# Exploring a minibinder for a lipocalin-like protein

The target is a lipocalin-like domain-containing protein from Cytophagia.

Target sequence: MKKYLYASLFFAVALLAGCSKTEPEPEPAEQVIGTYNVDKITESIKYASAASEISETISLPIKGNGYELTAVLDVAKKASNIVTIAFVQTVKYTNGQTEKDSDAFDSIELKKVEGTSDYEMLDTGVKIGTIGNNTITFENVSNDKDSLGRAYTYTFRMTGKKSI

Starting binder sequence: MSKKKKKLSTEQKLFAIRLMIFKALFKNVDLDDEVLEEVEEAMEEAEDFAEDSGPIKIAVELLDILRKYAKKLLEKEEKQ

In silico complex, binder last:
């Protein structure tokens, strides 16, 4: 019986698996570019001495008297693993006028989260959130003390979802 | 020494984005003049603070005031 025949067949299967693995990895930036509608901004404060967290949420869009406030996060490629992220706020008035304001992160590094389709967003090595599955999440956590010396944790969180 | 535009830290940038939202809400709600002046001064301090790399805790305290006013006004508008 031909042991080398089975070895050749196994080797051919391994080559096919290797060929499928030799496809270039997708550039992280290309996987996430686009416009994300901001849907929620949450702040929370947890005092170390308190039993519960104080939390406030702003849901977008906001429809007020005579105006509508919306915001987007525009993610654009800067390099294979680097994006720019522009926050763009728009106020539309019932008279048809609009006002816009914006700010941007100039250089956000993307780092793959192993075993997922998500990327960590890093600003000069500091994680500021995640992006993947048509969702972007910014999260910033600060540990400090108030003017009375009480320790607290402050959390800022902003989420956006790509248009489907 | 001439001032140069300073690059904001991540925390300062996120805080500036938050202020941008409150600025838009503040501009479009009806507050009495005394409250408006207090809120405008607090927002100017918070913007300067965010640019000058001050402690986030002062920014949090200023935002708490603005959030309370904005939330109350939004709740009032919903009932009308």
């Amino acid at each position: 019986m031909k042991k080398y025949l089975y070895a050749s067949l196994f080797f051919a299967v391994a080559l096919l698996a290797g060929c499928s693995k030799t496809e270039p990895e997708p550039e992280p930036a290309e996987q996430v570019i686009g416009t994300y509608n901001v849907d929620k901004i949450t702040e929370s404060i947890k005092y170390a001495s308190a039993a519960s967290e104080i939390s406030e949420t702003i849901s977008l869009p906001i429809k007020g008297n005579g105006y509508e406030l919306t915001a987007v996060l525009d993610v654009a490629k800067k390099a294979s693993n680097i994006v720019t992220i522009a926050f763009v706020q728009t106020v539309k008035y019932t008279n048809g006028q609009t006002e816009k304001d914006s700010d941007a992160f100039d250089s956000i590094e993307l780092k793959k989260v192993e075993g997922t389709s998500d990327y960590e967003m890093l600003d000069t090595g500091v994680k500021i959130g995640t992006i993947g599955n048509n969702t972007i999440t910014f999260e910033n956590v600060s540990n400090d003390k108030d003017s009375l010396g009480r320790a607290y944790t402050y959390t800022f969180r902003m989420t956006g979802k790509k248009s489907i | 020494m001439s001032k140069k535009k300073k690059k904001l830290s991540t925390e300062q940038k996120l805080f500036a984005i938050r202020l941008m939202i409150f600025k838009a809400l503040f501009k479009n709600v009806d507050l009495d003049d005394e409250v408006l002046e207090e809120v405008e001064e607090a927002m100017e301090e918070a913007e300067d603070f965010a640019e000058d790399s001050g402690p986030i805790k002062i920014a949090v305290e200023l935002l708490d005031i603005l959030r309370k006013y904005a939330k109350k006004l939004l709740e009032k508008e919903e009932k009308q």

Every structure and outcome here is a computer prediction of the interface, with no laboratory measurement behind it.

## Mutant 1: leucine 25 to tyrosine, arginine 67 to lysine, glutamate 77 to asparagine

How does the starting binder, our first incumbent, respond to these replacements?

Prediction: The mutant ranks about level, so the incumbent stays. Binder Leu25, in helix 1, rests against target Ile62 and Leu69, while tyrosine keeps only Ile62. In helix 3, binder position 67 trades target Glu56 for Ile54, and position 77 has no lasting contact in either form.

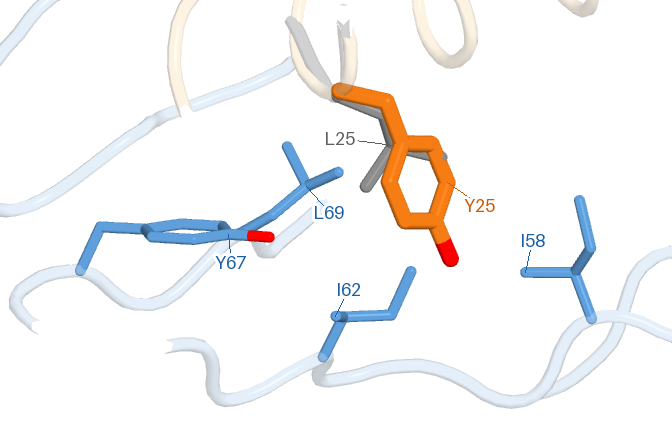
Leucine 25 to tyrosine near target Ile62 and Leu69, with the old side chain gray, the new one orange and target residues blue. The close-ups each come from a single predicted structure, whose polar contacts are dashed; only those that persist from model to model count as bonds in the text.

## Mutant 2: alanine 16 to asparagine, proline 55 to aspartate, aspartate 64 to phenylalanine

What comes of changing helix 1, a loop and helix 3 together?

Prediction: A gain, and the mutant becomes the incumbent. Binder Asp64 has no stable partner, whereas Phe64 lies against target Ile45. Binder position 16 still only grazes target Asp103, and position 55 stays free. Covering a hydrophobic side chain with a ring plausibly helps, though no replacement is tested alone.

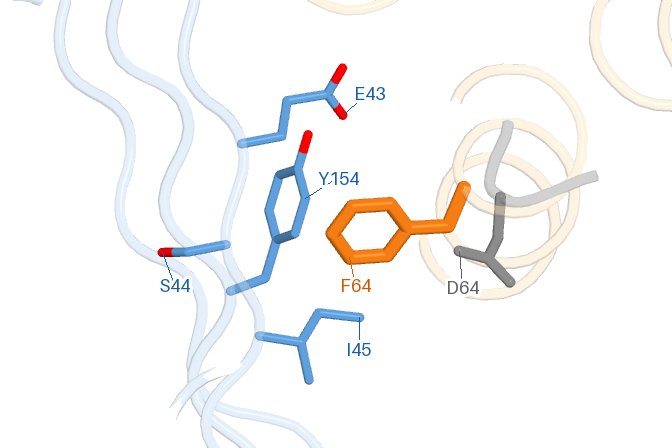
Aspartate 64 to phenylalanine, with target Glu43, Ser44, Ile45 and Tyr154.

## Mutant 3: leucine 14 to proline, arginine 18 to proline, lysine 71 to arginine

How do two prolines in helix 1 and an arginine in helix 3 fare?

Prediction: The mutant scores below the incumbent and is dropped. Binder Pro14 loses leucine's contacts with target Phe105 and Phe138. Binder Pro18 gives up arginine's salt bridge to target Glu43 and hydrogen bond to Tyr154, while position 71 keeps its bridge to target Glu56. Proline lacks a backbone hydrogen-bond donor, so a disturbed helix may contribute.

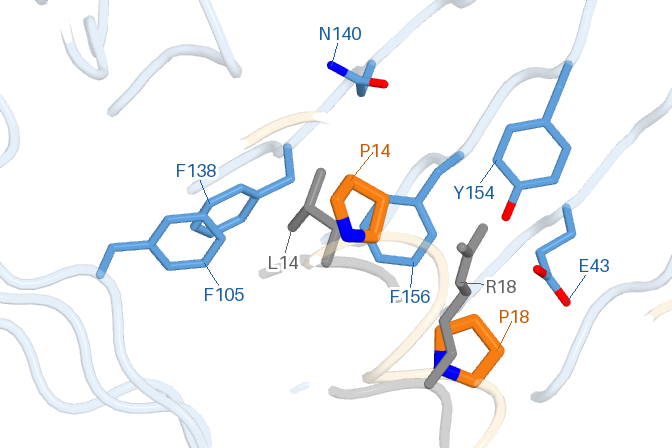
Leucine 14 and arginine 18 to proline, with target Glu43, Phe105, Phe138 and Tyr154.

## Mutant 4: asparagine 28 to glutamate, arginine 67 to glycine

What happens when the binder gains an acid and loses a base?

Prediction: The ranking is essentially unchanged, and the incumbent remains. Binder Glu28, in helix 1, preserves asparagine's hydrogen bond to target Tyr93 and adds contact with Val91, but approaches the like-charged Glu99. Binder Gly67 gives up target Glu43 and Glu56, suggesting that arginine contributes little here.

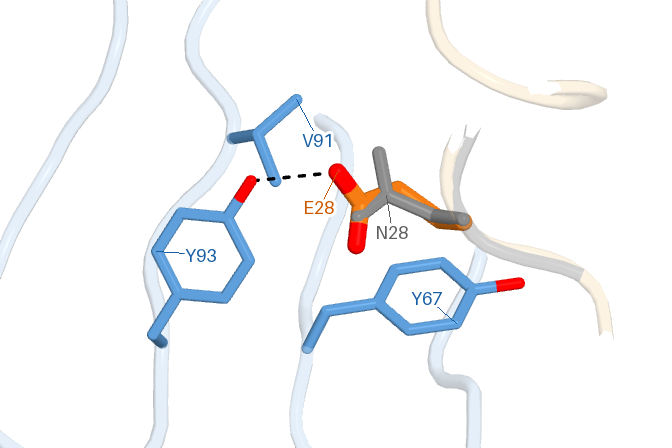
Asparagine 28 to glutamate, with target Tyr67, Val91 and Tyr93.

## Mutant 5: arginine 67 to isoleucine

Does a branched hydrophobic residue at this helix 3 position make a difference?

Prediction: The two designs score about alike, so nothing is carried forward. Binder Ile67 leans on target Glu43 and Glu56, just as arginine does. Although both neighbors are acidic, a positive charge here appears dispensable.

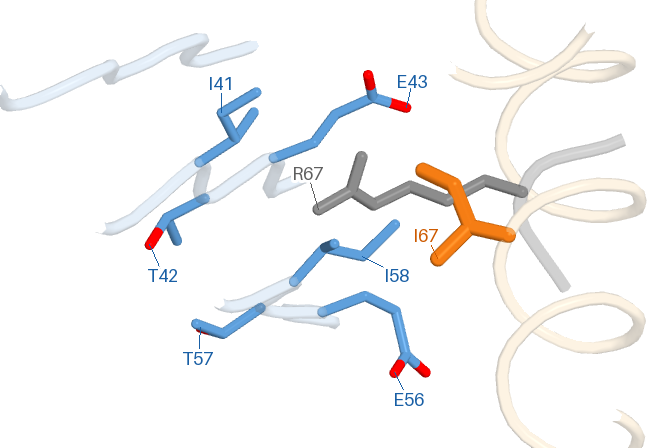
Arginine 67 to isoleucine, with target Glu43, Glu56 and Ile58.

## Mutant 6: asparagine 28 to methionine, phenylalanine 64 to tyrosine, arginine 67 to lysine

Where do these three replacements place the binder?

Prediction: It ranks worse, and the incumbent holds. Binder Met28 reaches target Leu69 and Val91 but forfeits the hydrogen bond to Tyr93, which both asparagine and glutamate make. Binder Tyr64 adds target Ile54, and Lys67 forms a salt bridge with target Glu43. The missing hydrogen bond may matter, as may contacts that binder Leu14 and Ile17 lose.

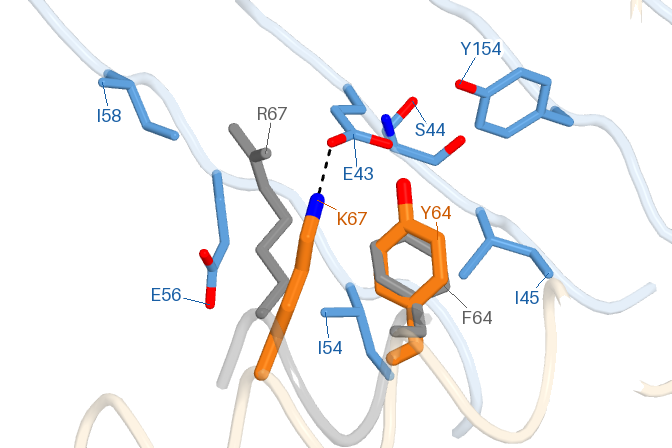
Phenylalanine 64 to tyrosine and arginine 67 to lysine, with target Glu43, Ile45, Ile54 and Glu56.

## Mutant 7: isoleucine 21 to lysine, arginine 67 to lysine

What follows from placing a lysine in each of helices 1 and 3?

Prediction: A large loss, and the mutant is discarded. Its position on the target is too uncertain to read contacts from. In the incumbent, binder Ile21 sits against target Ile41 and Phe87, hydrophobic surroundings where burying a charge would be costly. Lys21 is the likelier culprit, since position 67 accepts varied residues.

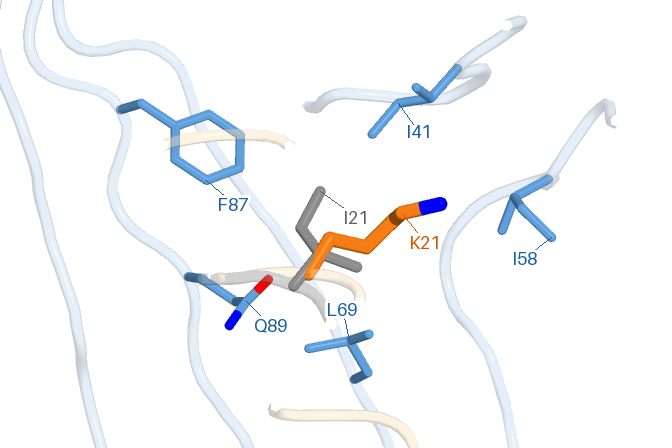
Isoleucine 21 to lysine, with target Ile41, Phe87 and Gln89.

## Mutant 8: lysine 7 to leucine, phenylalanine 22 to tryptophan, arginine 67 to lysine

How does a larger ring in helix 1 fare alongside two other replacements?

Prediction: This mutant scores far below the incumbent and is set aside. No reliable binding arrangement emerges. In the incumbent, binder Lys7, in a loop, only brushes target Thr124, and binder Phe22 lightly meets target Glu43 and Ile58. Tryptophan may be too bulky, but these faint contacts do not explain the loss.

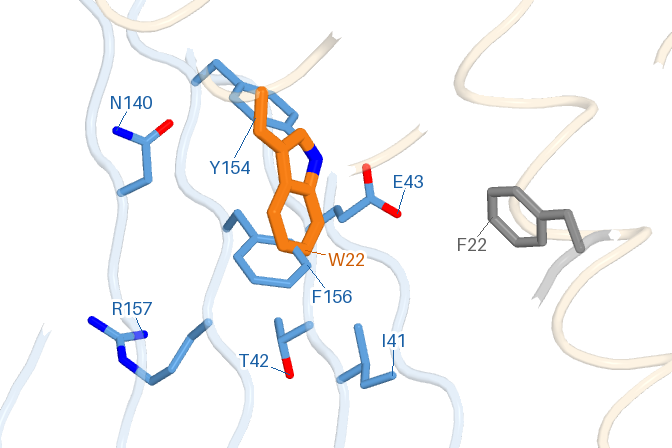
Phenylalanine 22 to tryptophan, with the mutant laid onto the earlier design's pose near target Ile41, Glu43 and Phe156.

## Mutant 9: glutamate 11 to aspartate, arginine 18 to alanine, methionine 20 to tryptophan

What if two side chains in helix 1 shrink while another grows?

Prediction: The mutant ranks worse, leaving the incumbent in place. Its placement is uncertain, so only the old contacts offer clues. Aspartate may fall short of binder Glu11's hydrogen bond to target Ser142, and alanine cannot make Arg18's salt bridge to target Glu43. Rigid tryptophan may fit poorly where flexible binder Met20 nestles among target Phe87, Gln89, Asp101 and Ser102.

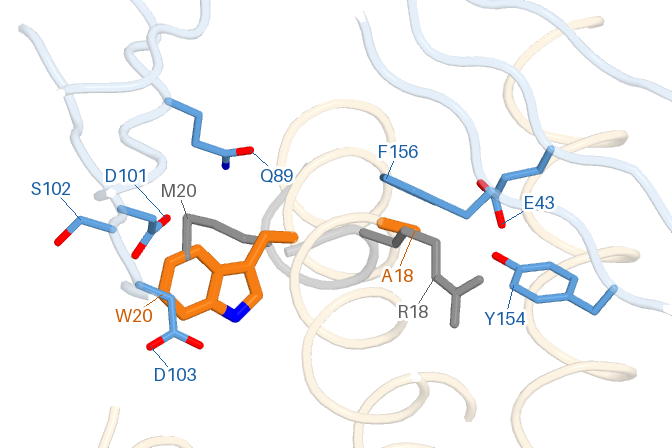
Arginine 18 to alanine and methionine 20 to tryptophan, with target Glu43, Gln89, Asp101 and Ser102.

## Mutant 10: leucine 25 to isoleucine, arginine 67 to isoleucine

What does an isoleucine in each of helices 1 and 3 do?

Prediction: Modelled binding is much stronger, making this the new incumbent. Binder Leu25 only skims target Tyr67 in the outgoing incumbent, while Ile25 settles against target Ile62 and Leu69. Binder Ile67 adds target Ile58, and the backbone of binder Phe64 gains a hydrogen bond to target Tyr154. Since Ile67 alone is neutral, the gain presumably needs Ile25, whose branching may suit this hydrophobic patch, by itself or in partnership.

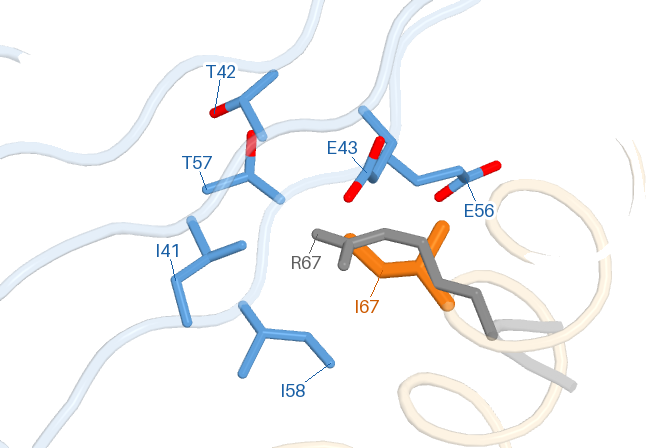
Arginine 67 to isoleucine, with target Glu43, Glu56 and Ile58.

## Mutant 11: threonine 10 to arginine, glutamate 11 to histidine, glutamate 77 to tryptophan

How do these replacements near the binder's two ends rank?

Prediction: They rank far worse and are not kept. Binder Arg10 gains a salt bridge with target Asp123, and His11 hydrogen-bonds to target Asn140 and Ser142. However, binder Trp77 loses glutamate's hydrogen bonds to target Tyr67 and the Asn65 backbone, while binder Phe64 loses its bond to target Tyr154. New polar contacts evidently do not guarantee a gain.

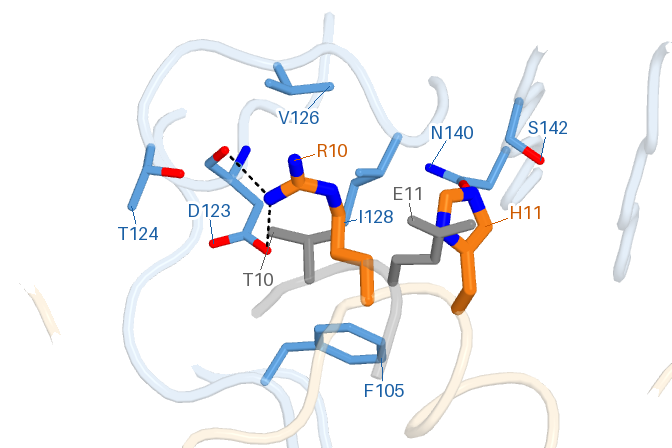
Threonine 10 to arginine and glutamate 11 to histidine, with target Asp123, Asn140 and Ser142.

## Mutant 12: threonine 10 to serine, isoleucine 21 to valine, valine 29 to tyrosine

What results from trimming two helix 1 residues and enlarging one in the following loop?

Prediction: The predicted loss is large, so the incumbent continues. Binder Ser10 keeps the hydrogen bond to target Asp123 but loses Ile128. Binder Val21 keeps target Phe87 but loses Ile41, and binder Tyr29 finds no lasting partner. Each trimmed residue lacks just a methyl group, which may be enough to loosen the fit.

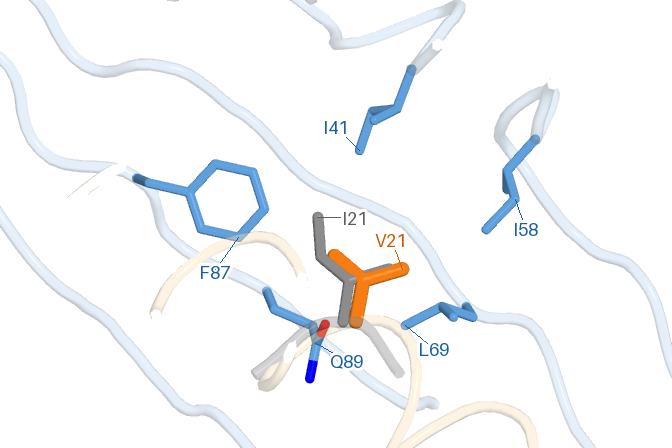
Isoleucine 21 to valine, with target Ile41, Phe87 and Gln89.

## Mutant 13: glutamate 61 to leucine

What is the effect of removing this charge from helix 3?

Prediction: Computed binding is weaker, and the replacement is dropped. Binder Glu61 lies near the like-charged target Asp146, while leucine touches Tyr152, so the local contacts do not explain the loss. Elsewhere, binder Phe64 parts from target Tyr154 and binder Leu74 from target Ile58, suggesting that the helix shifts.

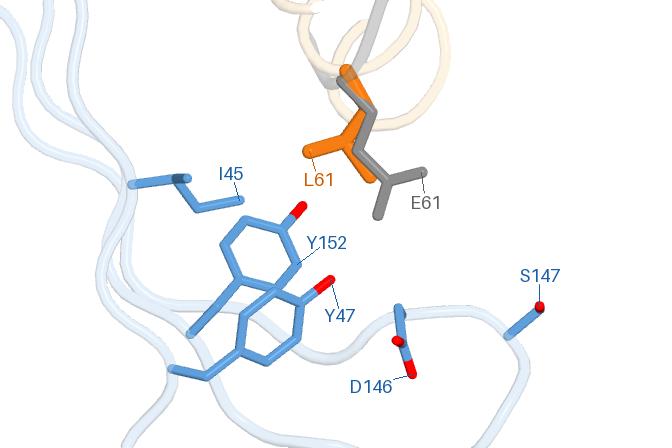
Glutamate 61 to leucine, with target Asp146 and Tyr152.

## Mutant 14: leucine 14 to phenylalanine, arginine 18 to valine, lysine 71 to arginine

How do two hydrophobic replacements in helix 1 combine with a swap of bases in helix 3?

Prediction: The mutant scores above the incumbent and takes over. Binder Phe14 meets the same target residues as leucine, Phe105, Phe138, Asn140 and Phe156, and may fill this aromatic patch better. Binder Val18 trades the salt bridge to target Glu43 for close contact with Glu43 and Ile58. Binder Arg71 keeps the bridge to target Glu56 and adds a hydrogen bond to the Thr57 backbone. Their contributions cannot be separated.

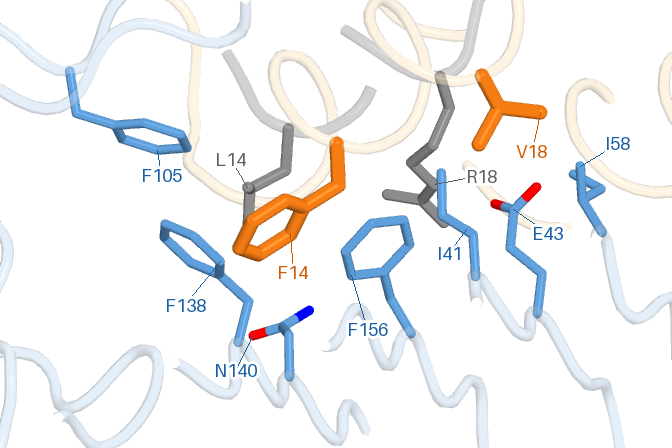
Leucine 14 to phenylalanine and arginine 18 to valine, with target Glu43, Ile58, Phe105, Phe138 and Phe156.

## Mutant 15: glutamate 61 to leucine

What does this replacement do in the new incumbent?

Prediction: It brings a large loss and is rejected again. Binder Glu61 now only grazes target Ile45 and Tyr47, and leucine rests against Ile45. Yet binder Ile21 and Ile25 both lose target Leu69. In both backgrounds, then, leucine's local contact comes with losses elsewhere, perhaps because it changes how the binder sits.

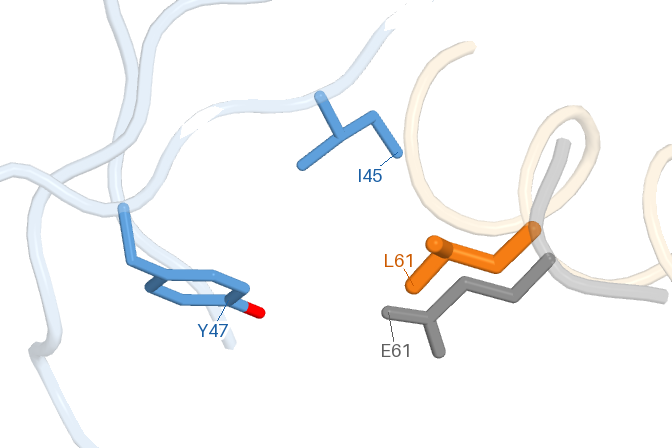
Glutamate 61 to leucine, with target Ile45 and Tyr47.

## Mutant 16: isoleucine 56 to leucine

Does moving a side-chain branch in helix 3 matter?

Prediction: The mutant ranks better and becomes the incumbent. Either residue at binder position 56 lies against target Tyr154, and binder Lys68 actually loses a close contact with target Glu56. The contacts leave the gain unexplained, though leucine's greater preference for helices could contribute.

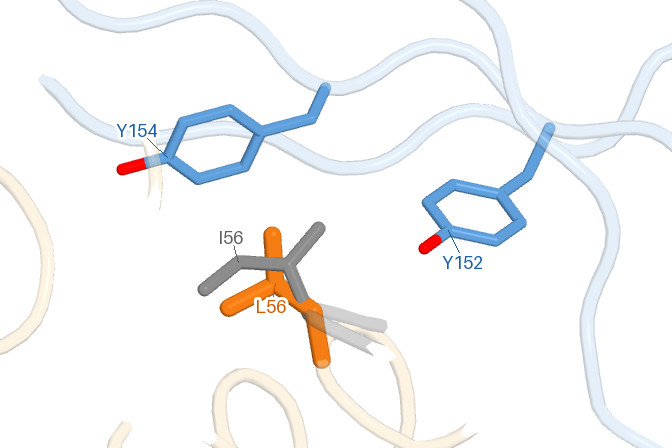
Isoleucine 56 to leucine, with target Tyr152 and Tyr154.

## Mutant 17: phenylalanine 15 to histidine, isoleucine 21 to threonine, lysine 76 to glutamate

How do two polar replacements in helix 1 and a charge reversal in helix 3 fare?

Prediction: Predicted binding is weaker, so the incumbent stands. Binder His15 gains a hydrogen bond to target Glu43, and position 76 remains free. Binder Thr21 hydrogen-bonds to target Gln89 and touches Ile58, but leaves Leu69 and Phe87. As with lysine and valine, a poorer hydrophobic fit at position 21 is a plausible cause.

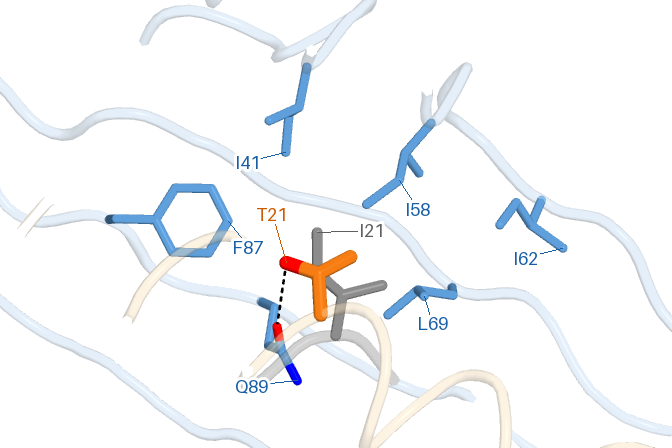
Isoleucine 21 to threonine, with target Ile58, Leu69, Phe87 and Gln89.

## What the predictions favor

The best design is mutant 16, which ranks far better than the start and has a confidently predicted interface. It carries Phe14, Asn16, Val18, Ile25, Asp55, Leu56, Phe64, Ile67 and Arg71.

Final binder sequence: MSKKKKKLSTEQKFFNIVLMIFKAIFKNVDLDDEVLEEVEEAMEEAEDFAEDSGDLKIAVELLFILIKYARKLLEKEEKQ

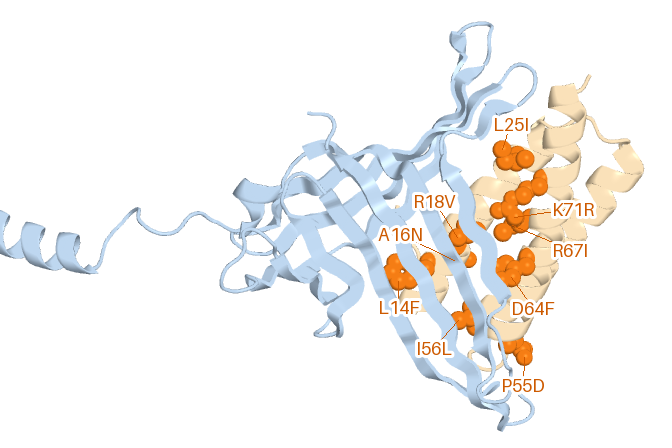
The whole final complex, with the target pale blue, the binder pale orange and side chains that differ from the start as orange spheres.

The predictions favor hydrophobic side chains fitted closely to the target's strands. In helix 1, binder Phe14 meets target Phe105, Phe138 and Phe156, while binder Ile17, Met20 and Ile21 gather around target Phe87. Binder Ile25 covers target Ile62 and Leu69. In helix 3, binder Leu56 and Val60 meet target Tyr154, and binder Phe64 lies across the strands bearing target Glu43 and Glu56.

Around these, the favored design uses polar partners. Binder Thr10, Glu11 and Asn28 hydrogen-bond to target Asp123, Ser142 and Tyr93, respectively. Binder Lys57 pairs with target Asp146, and binder Lys68 and Arg71 with target Glu56. Binder positions 18 and 67 need no positive charge.

The clearest thing to avoid is leucine in place of binder Glu61. With less certainty, because they come in combinations, the predictions also disfavor prolines in helix 1, tryptophan at binder positions 20, 22 or 77, and a smaller, polar or charged residue in place of Ile21.